# A nanobody at the surface of a Trm112 family protein

The target is a bacterial Trm112 family protein: MDKRLLDILCCPVSKMPLRPLGKRELDALNDAIGAGKVDTVAGAAVHERVGEGLITTDHKVIYRVEDGIPVMLPEEGIGTTQLTGFPAG

The starting nanobody, numbered sequentially along its chain, is: QVQLQESGGGLVQAGGSLRLSCAASGSTSSIIVMGWYRQAPGKEREFVAAINFAGITDYRDSVKGRFTISRDNAKNTVYLQMNSLKPEDTAVYYCAALQLRAYRLYDYWGQGTQVTVSS

Here is the predicted structure of the unmutated complex.
């Protein structure tokens, strides 16, 4: 897979490259959502289970993918520091 | 699977313009990047331009200011507007796409469309 295509897949805020959330990361996110412990950057509570996501390569911010469409808005980011037991990468 | 179909290639005089199109069909959900590559005879395939779902673009330095990539998300179509064409832009132009599926990124490639720029 060519690096130049990958390089424009980036966080709209930090410009940090994004990659797909892995299974273990997604499970940790969904466990935290189920516990009612997840807010977006804008402070909105996240209640629905996430099927797919993208994460910055520094593992700090998640963007959800809804109905096959990435939600690439700054206010919709999910900080990973709120996620108990989130994999180190 | 995703199929990519390029169109709009052809023969044009130096200084002229062409607009390439690439339509994605099939299982097209979560196509998060689309782009263009080109390959001239005897050369390696090279990056030309890409655009992500949010509209952020990147270009090969030699085409900046002359080429513009855009996309129509409703049609799953990407365009390459090529202005001020030069003989060195002569190549087969390939559409590429990245799809997010089942926790992985997958790439897809079109068959290519010939662009020939005469002096």
């Amino acid at each position: 897979m060519d690096k130049r295509l990958l390089d424009i897949l980036c966080c709209p805020v930090s410009k940090m490259p994004l990659r797909p959330l892995g299974k273990r990361e997604l499970d940790a996110l969904n466990d935290a959502i189920g516990a009612g412990k997840v807010d977006t950057v804008a402070g909105a509570a996240v209640h629905e289970r996430v099927g797919e996501g993208l994460i910055t390569t520094d593992h700090k911010v998640i963007y959800r993918v809804e109905d096959g469409i990435p939600v690439m808005l700054p206010e919709e980011g999910i900080g990973t520091t709120q996620l108990t037991g989130f994999p180190a990468g | 699977q995703v199929q990519l179909q390029e169109s709009g290639g052809g023969l044009v005089q130096a200084g002229g313009s062409l607009r390439l199109s690439c339509a994605a069909s099939g299982s097209t959900s979560s196509i998060i990047v689309m782009g263009w590559y080109r390959q001239a005879p005897g050369k390696e395939r090279e990056f030309v331009a890409a655009i992500n779902f949010a509209g952020i673009t990147d270009y090969r330095d030699s085409v900046k200011g002359r080429f513009t990539i855009s996309r129509d998300n409703a049609k799953n179509t990407v365009y390459l507007q090529m202005n001020s064409l030069k003989p060195e832009d002569t190549a087969v132009y390939y559409c590429a796409a990245l799809q997010l599926r089942a926790y992985r990124l997958y790439d897809y490639w079109g068959q290519g469309t010939q662009v020939t720029v005469s002096s």

Every structure and outcome here reflects a computed view of the interface, not a laboratory measurement.

## The CDR loops

Q: Is the Leu100Lys variant predicted to bind more tightly or more loosely than the reference, which is the starting design?

A: Far more loosely. In the binder's CDR3, Leu100 rests against target Pro20, Glu52, Leu54 and Val65. The lysine variant cannot be placed reliably, plausibly because a charge is costly to bury in this largely nonpolar patch. The reference stays.

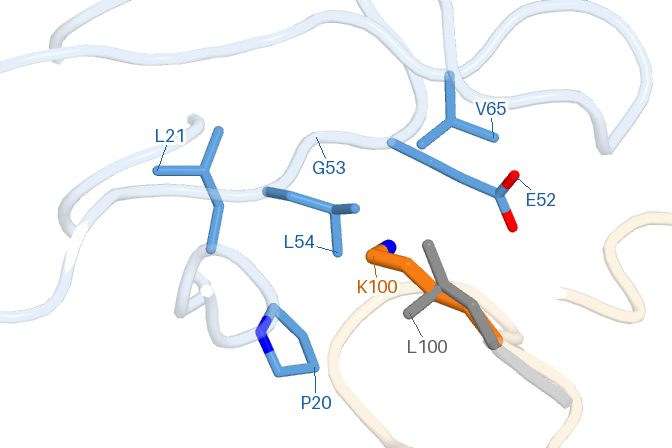
Leu100Lys near target Pro20, Glu52, Leu54 and Val65, with the old side chain gray, the new one orange and target residues blue. Dashes in these pictures mark polar contacts in a single prediction; a bond that most other predictions lack is treated as absent in the text.

Q: Do Ser30Asp and Leu105Val together compromise predicted binding?

A: Yes, and neither is kept. Ser30 in CDR1 hydrogen-bonds to the backbone of target Gly68, while Leu105 in CDR3 touches target Met1 and Pro20. The variant's binding mode is uncertain. Aspartate may sit poorly beside a backbone carbonyl, or valine may be too short, but the effects cannot be separated.

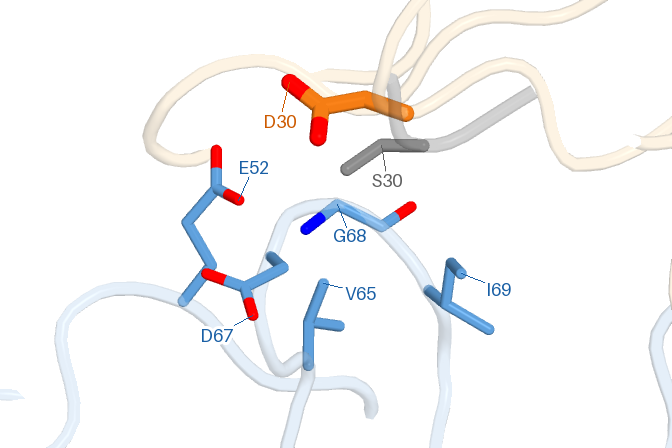
Ser30Asp beside target Glu52, Asp67 and Gly68.

Q: What does Asp58Tyr with Leu100Phe do to predicted affinity?

A: It lowers it, so the reference stands. Asp58 in CDR2 forms a salt bridge with target Arg4, which neutral tyrosine cannot reproduce. Phenylalanine keeps binder position 100 nonpolar, but its flat ring may fit less well against target Pro20 and Leu54. No dependable structure emerges to test either idea.

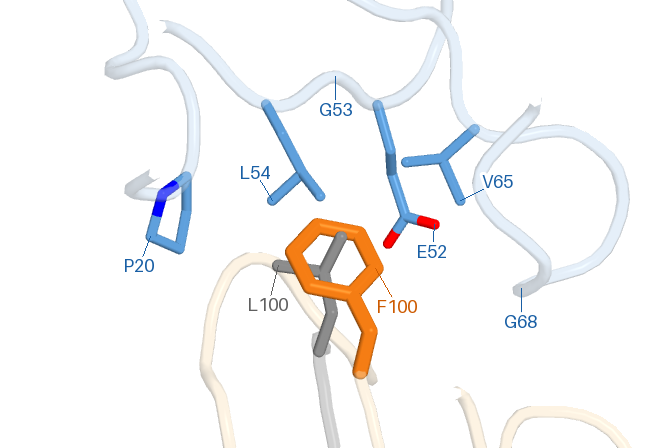
Leu100Phe among target Pro20, Glu52, Leu54 and Val65.

Q: Should we expect Arg104Asp to bind more tightly or more loosely than the reference?

A: More tightly, by prediction, and it becomes the reference. Both side chains at this CDR3 position only graze target Pro20, so direct contacts do not explain the gain. Elsewhere, binder Ser30 gains a hydrogen bond to target Glu52 and loses its packing against Gly68. The charge reversal may alter the loop's shape or its longer-range electrostatics.

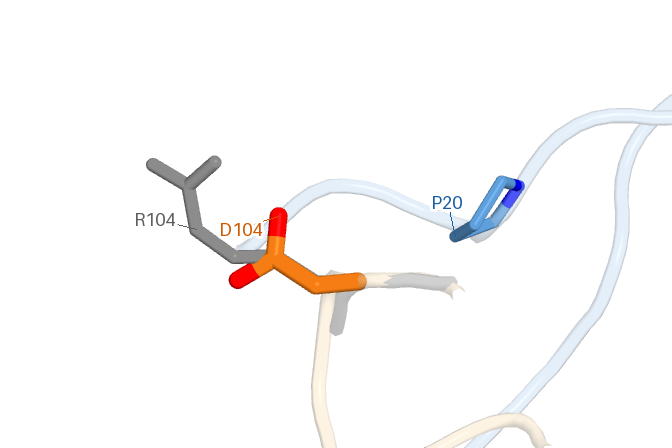
Arg104Asp next to target Pro20.

## Around target Arg4 and Ile8

Q: Does Ser30Ala with Asp58Leu compromise binding?

A: No, predicted binding is about the same, and the reference is retained. Ala30 keeps the backbone hydrogen bond to target Gly68, which needs no hydroxyl, but loses the bond to Glu52. Leu58 gives up the salt bridge to target Arg4, and binder Tyr59 loses its backbone bond to that arginine. These polar contacts appear dispensable in this combination.

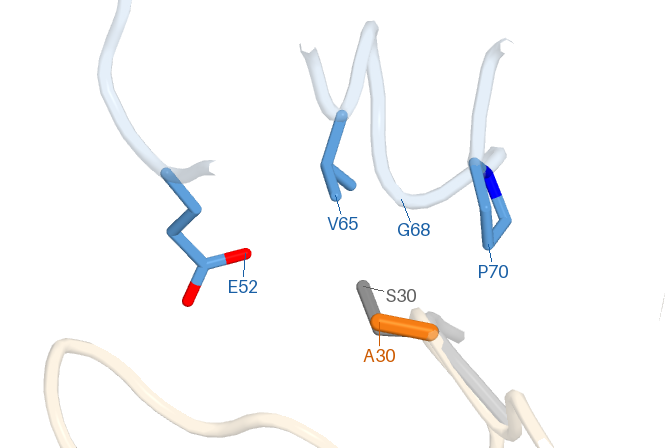
Ser30Ala near target Glu52 and Gly68.

Q: What does Asp58Met alone do to affinity?

A: It lowers predicted affinity and is set aside. Methionine lies against target Asp7 and Ile8, while target Arg4 loses both the salt bridge and its bond to binder Tyr59. The preceding variant tolerates those same losses, so they are unlikely to be the whole explanation.

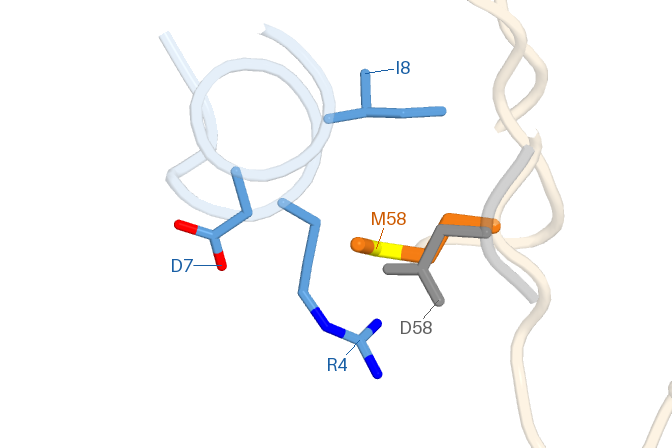
Asp58Met with target Arg4, Asp7 and Ile8.

Q: Does a variant carrying Asp58Thr, Tyr59Pro and Leu100Phe bind more tightly or more loosely?

A: Far more loosely in the prediction, with no credible placement, so it is dropped. Threonine removes the charge facing target Arg4, proline may distort the backbone that bonds to it, and phenylalanine may crowd target Pro20 and Leu54. Both variants containing Leu100Phe fare poorly, but neither isolates it.

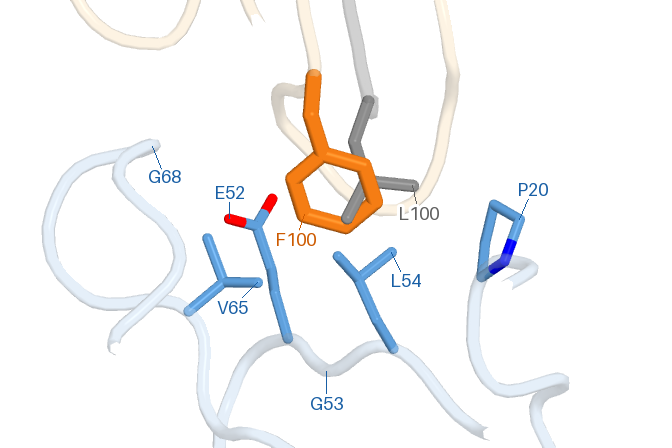
Leu100Phe facing target Pro20, Glu52 and Leu54.

Q: Do Thr57Tyr, Ala96Ile and Ala102His together compromise binding?

A: No, they strengthen predicted binding, and all three enter the reference. Ile96 in CDR3 packs against target Leu5, which alanine scarcely reaches. Tyr57, like threonine, only brushes target Ile8, and His102 preserves a backbone hydrogen bond to target Glu52. Binder Ile56 also gains contact with target Lys15. Better nonpolar filling beside Leu5 is a reasonable inference, but no single substitution can take the credit.

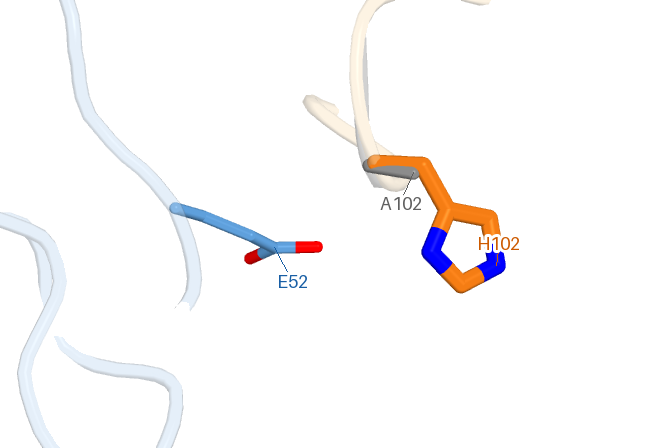
Ala102His beside target Glu52.

## The target's Gly68–Met72 loop and the Pro20 region

Q: What do Ile32Leu and His102Asn do to affinity?

A: Nothing meaningful; predicted affinity holds steady and the reference is unchanged. Leu32 in CDR1 meets the same target residues as isoleucine, namely Leu9, Leu54 and Pro70, as suits a similarly sized nonpolar group. Asn102 makes no lasting contact, while binder Leu100 trades target Leu54 for Glu52.

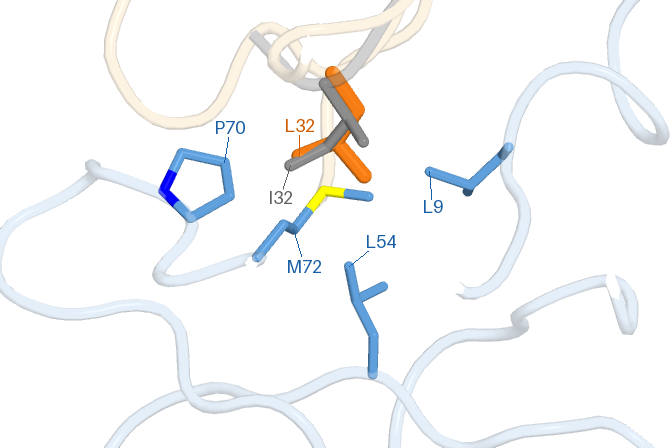
Ile32Leu among target Leu9, Leu54, Pro70 and Met72.

Q: With Ala50Tyr, Phe53Leu and Tyr59Gly in CDR2, is modelled binding tighter or looser?

A: Looser, and none is kept. Tyr50 still touches target Ile8, but Leu53 loses the ring's contacts with target Ile69 and Pro70, and Gly59 no longer bonds to target Arg4. The binder shifts, picking up contacts with target Ile8, Met72 and Leu73 while losing hydrogen bonds to Gly68 and Asp2. The new packing apparently fails to compensate.

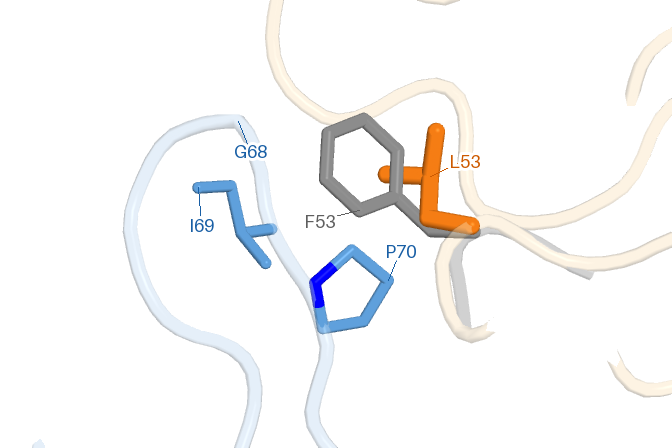
Phe53Leu near target Gly68, Ile69 and Pro70, with the old binder laid onto the new pose.

Q: Does Asp104Leu compromise binding?

A: Yes, predicted binding suffers severely, so Asp104 stays. The aspartate hardly meets target Pro20, yet with leucine the binder has no reliable placement. Contacts do not account for this. Since aspartate outperforms both arginine and leucine, negative charge or an influence on loop shape may matter here.

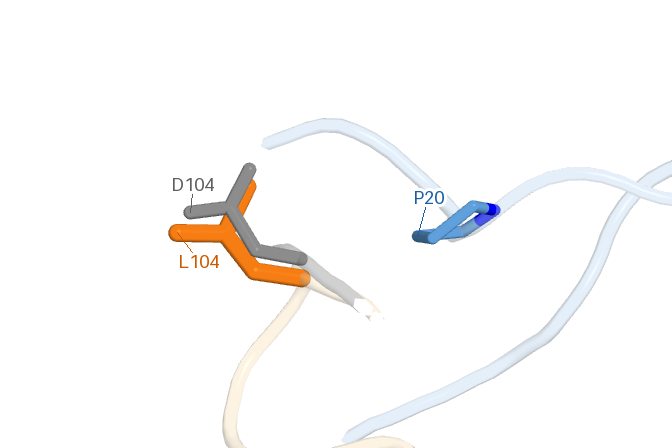
Asp104Leu near target Pro20, with the variant laid onto the reference's pose.

Q: What do Ala50Ile and Phe53Trp do to affinity?

A: They sharply lower predicted affinity and are discarded. Ile50 reaches target Arg4 and Leu5 as well as Ile8. Trp53 leaves target Ile69, lies against Leu9, Pro70 and Met72, and hydrogen-bonds to the Pro70 backbone. Meanwhile, binder Ser29, Ile32 and Ala54 lose contact with target Gly68, Leu54 and Met72, respectively. The larger side chains may win their contacts by displacing their neighbours.

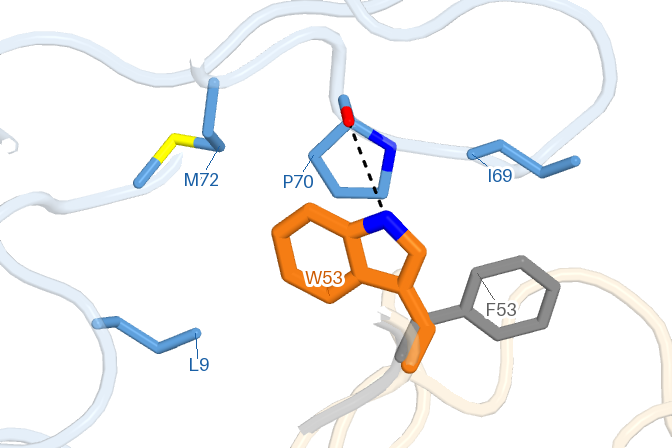
Phe53Trp near target Leu9, Ile69, Pro70 and Met72, with the old binder laid onto the new pose.

Q: Is Ser30Asn expected to bind more tightly or more loosely than the reference?

A: More loosely, so serine remains. Asparagine keeps the hydrogen bonds to target Glu52 and Gly68 and adds packing against Gly68. The contacts offer no clear reason for the decline.

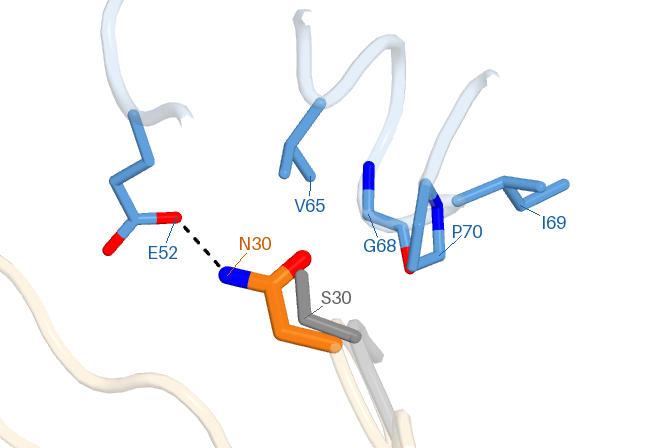
Ser30Asn beside target Glu52 and Gly68.

Q: Does Phe53Trp with Tyr57Thr compromise binding?

A: Yes, predicted binding is much weaker, and the reference stands. Thr57 remains at the fringe of target Ile8. Trp53 again exchanges target Ile69 for Leu9 and Met72, and binder Ser29, Ile32 and Ala54 lose the same contacts as before. The repetition suggests that tryptophan drives the rearrangement, although Tyr57Thr may share the cost.

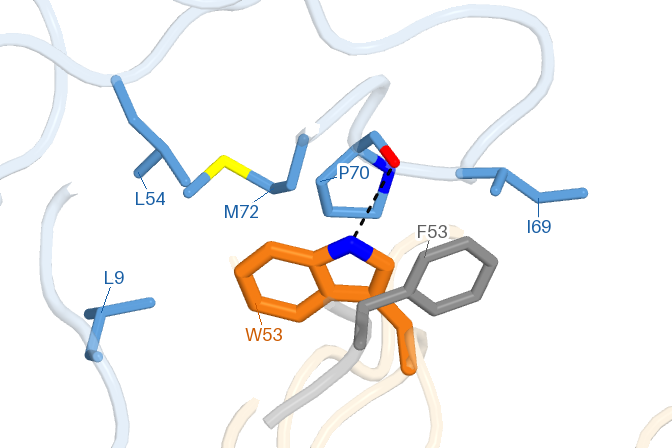
Phe53Trp among target Leu9, Leu54, Ile69, Pro70 and Met72.

## Target Lys23, Glu52 and the Ile8 helix

Q: What does Tyr103Lys do to affinity?

A: It greatly lowers predicted affinity, so tyrosine is kept. Tyr103 in CDR3 lies against target Gly22 and Lys23, where a ring can cover backbone and the hydrocarbon part of a lysine. The substitution removes that surface and may bring like charges together, though the variant's structure is too uncertain to confirm this.

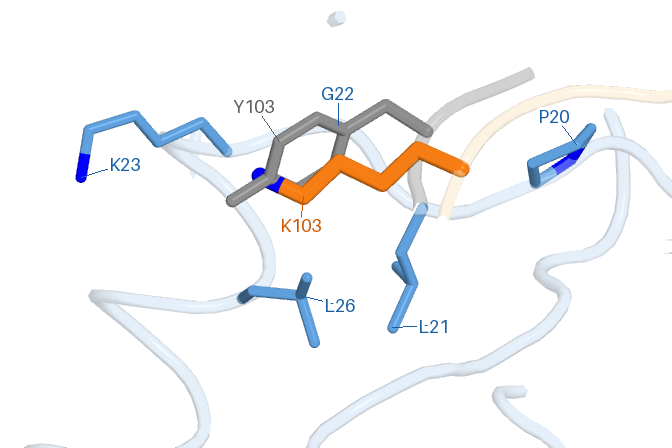
Tyr103Lys near target Gly22, Lys23 and Leu26.

Q: Does Val33Tyr with His102Glu make predicted binding tighter or looser?

A: Far looser, with no trustworthy binding mode, and neither is carried forward. Val33 in CDR1 nestles against target Ile8 and Leu9, where tyrosine may be too large. His102 bonds through its backbone to target Glu52, which could repel a glutamate. Either or both could be responsible.

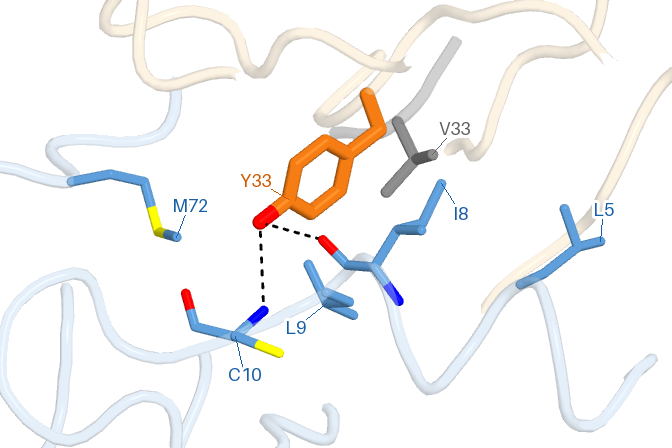
Val33Tyr facing target Leu5, Ile8 and Leu9.

Q: Do Asp58Gly and His102Gly compromise binding?

A: No, they strengthen predicted binding, and this variant becomes the reference. Gly58 gives up the salt bridge to target Arg4 and only skims Ile8. Gly102 keeps the backbone hydrogen bond to target Glu52. No new contact explains the gain. Glycine's conformational freedom might ease strain in either loop, but the two effects are not separated.

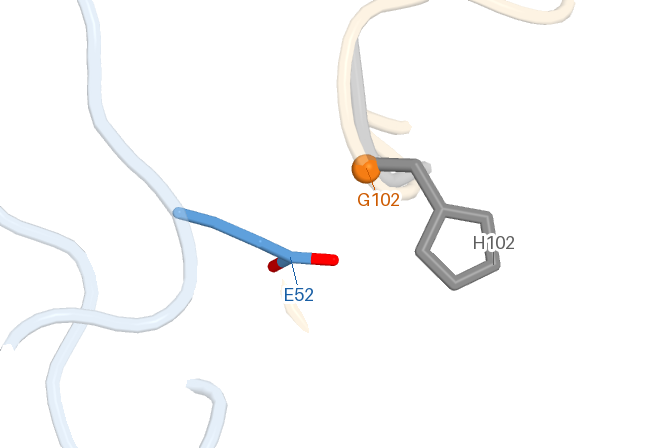
His102Gly beside target Glu52.

Q: What does Tyr57Thr alone do to affinity?

A: It lowers predicted affinity, so Tyr57 stays. Either residue makes only glancing contact with target Ile8, and binder Val33 even gains contact with target Leu5. This variant isolates a preference for tyrosine over threonine, but the contacts leave it unexplained.

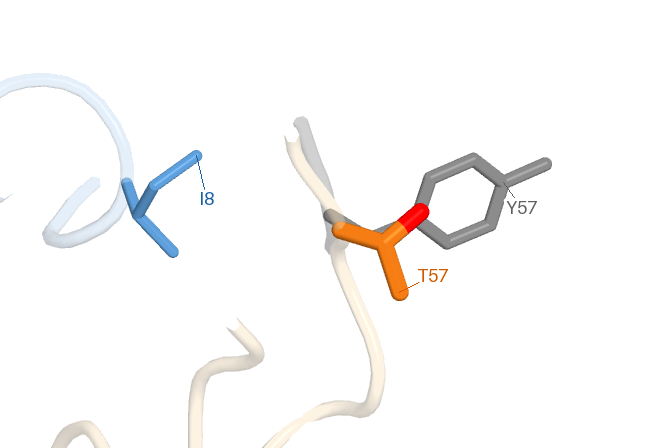
Tyr57Thr next to target Ile8.

## The whole interface

The best design carries Thr57Tyr, Asp58Gly, Ala96Ile, Ala102Gly and Arg104Asp. It is predicted to bind far better than the start, with a confidently modelled interface.

Its sequence is: QVQLQESGGGLVQAGGSLRLSCAASGSTSSIIVMGWYRQAPGKEREFVAAINFAGIYGYRDSVKGRFTISRDNAKNTVYLQMNSLKPEDTAVYYCIALQLRGYDLYDYWGQGTQVTVSS

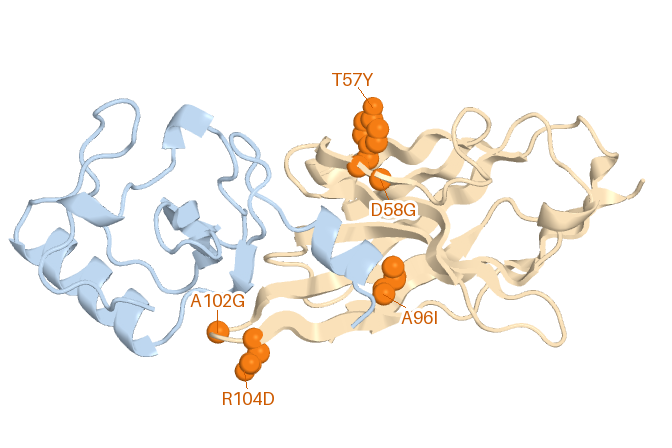
The final complex, with the target pale blue, the binder pale orange and side chains that differ from the start as orange spheres.

The predictions favor nonpolar side chains of moderate size over the target's nonpolar surface. Binder Val33, Ala50, Ile96 and Leu98 cover the stretch containing target Met1, Leu5, Ile8 and Leu9. Binder Ile32, Leu100 and Leu105 extend this coverage across target Pro20, Leu54 and Pro70. Aromatic rings suit two sites: Phe53 against target Ile69 and Pro70, and Tyr103 against target Gly22 and Lys23.

Hydrogen bonds join binder Ser30 to target Glu52 and Gly68, framework Tyr37 to target Asp2, and Asn52 to the backbone of target Ile8. Binder position 102 needs only its backbone to reach target Glu52, and the salt bridge from position 58 is optional. Tyr57 and Asp104 are favored despite having little contact with the target.

The predictions argue against lysine at binder positions 100 and 103, leucine at 104, asparagine at 30 and methionine at 58. Extra bulk at 33, 50, 53 and 100 also looks unfavorable, although that evidence comes only from combined substitutions. Overall, they favor preserving the fit of neighbouring residues over adding contacts at any one position.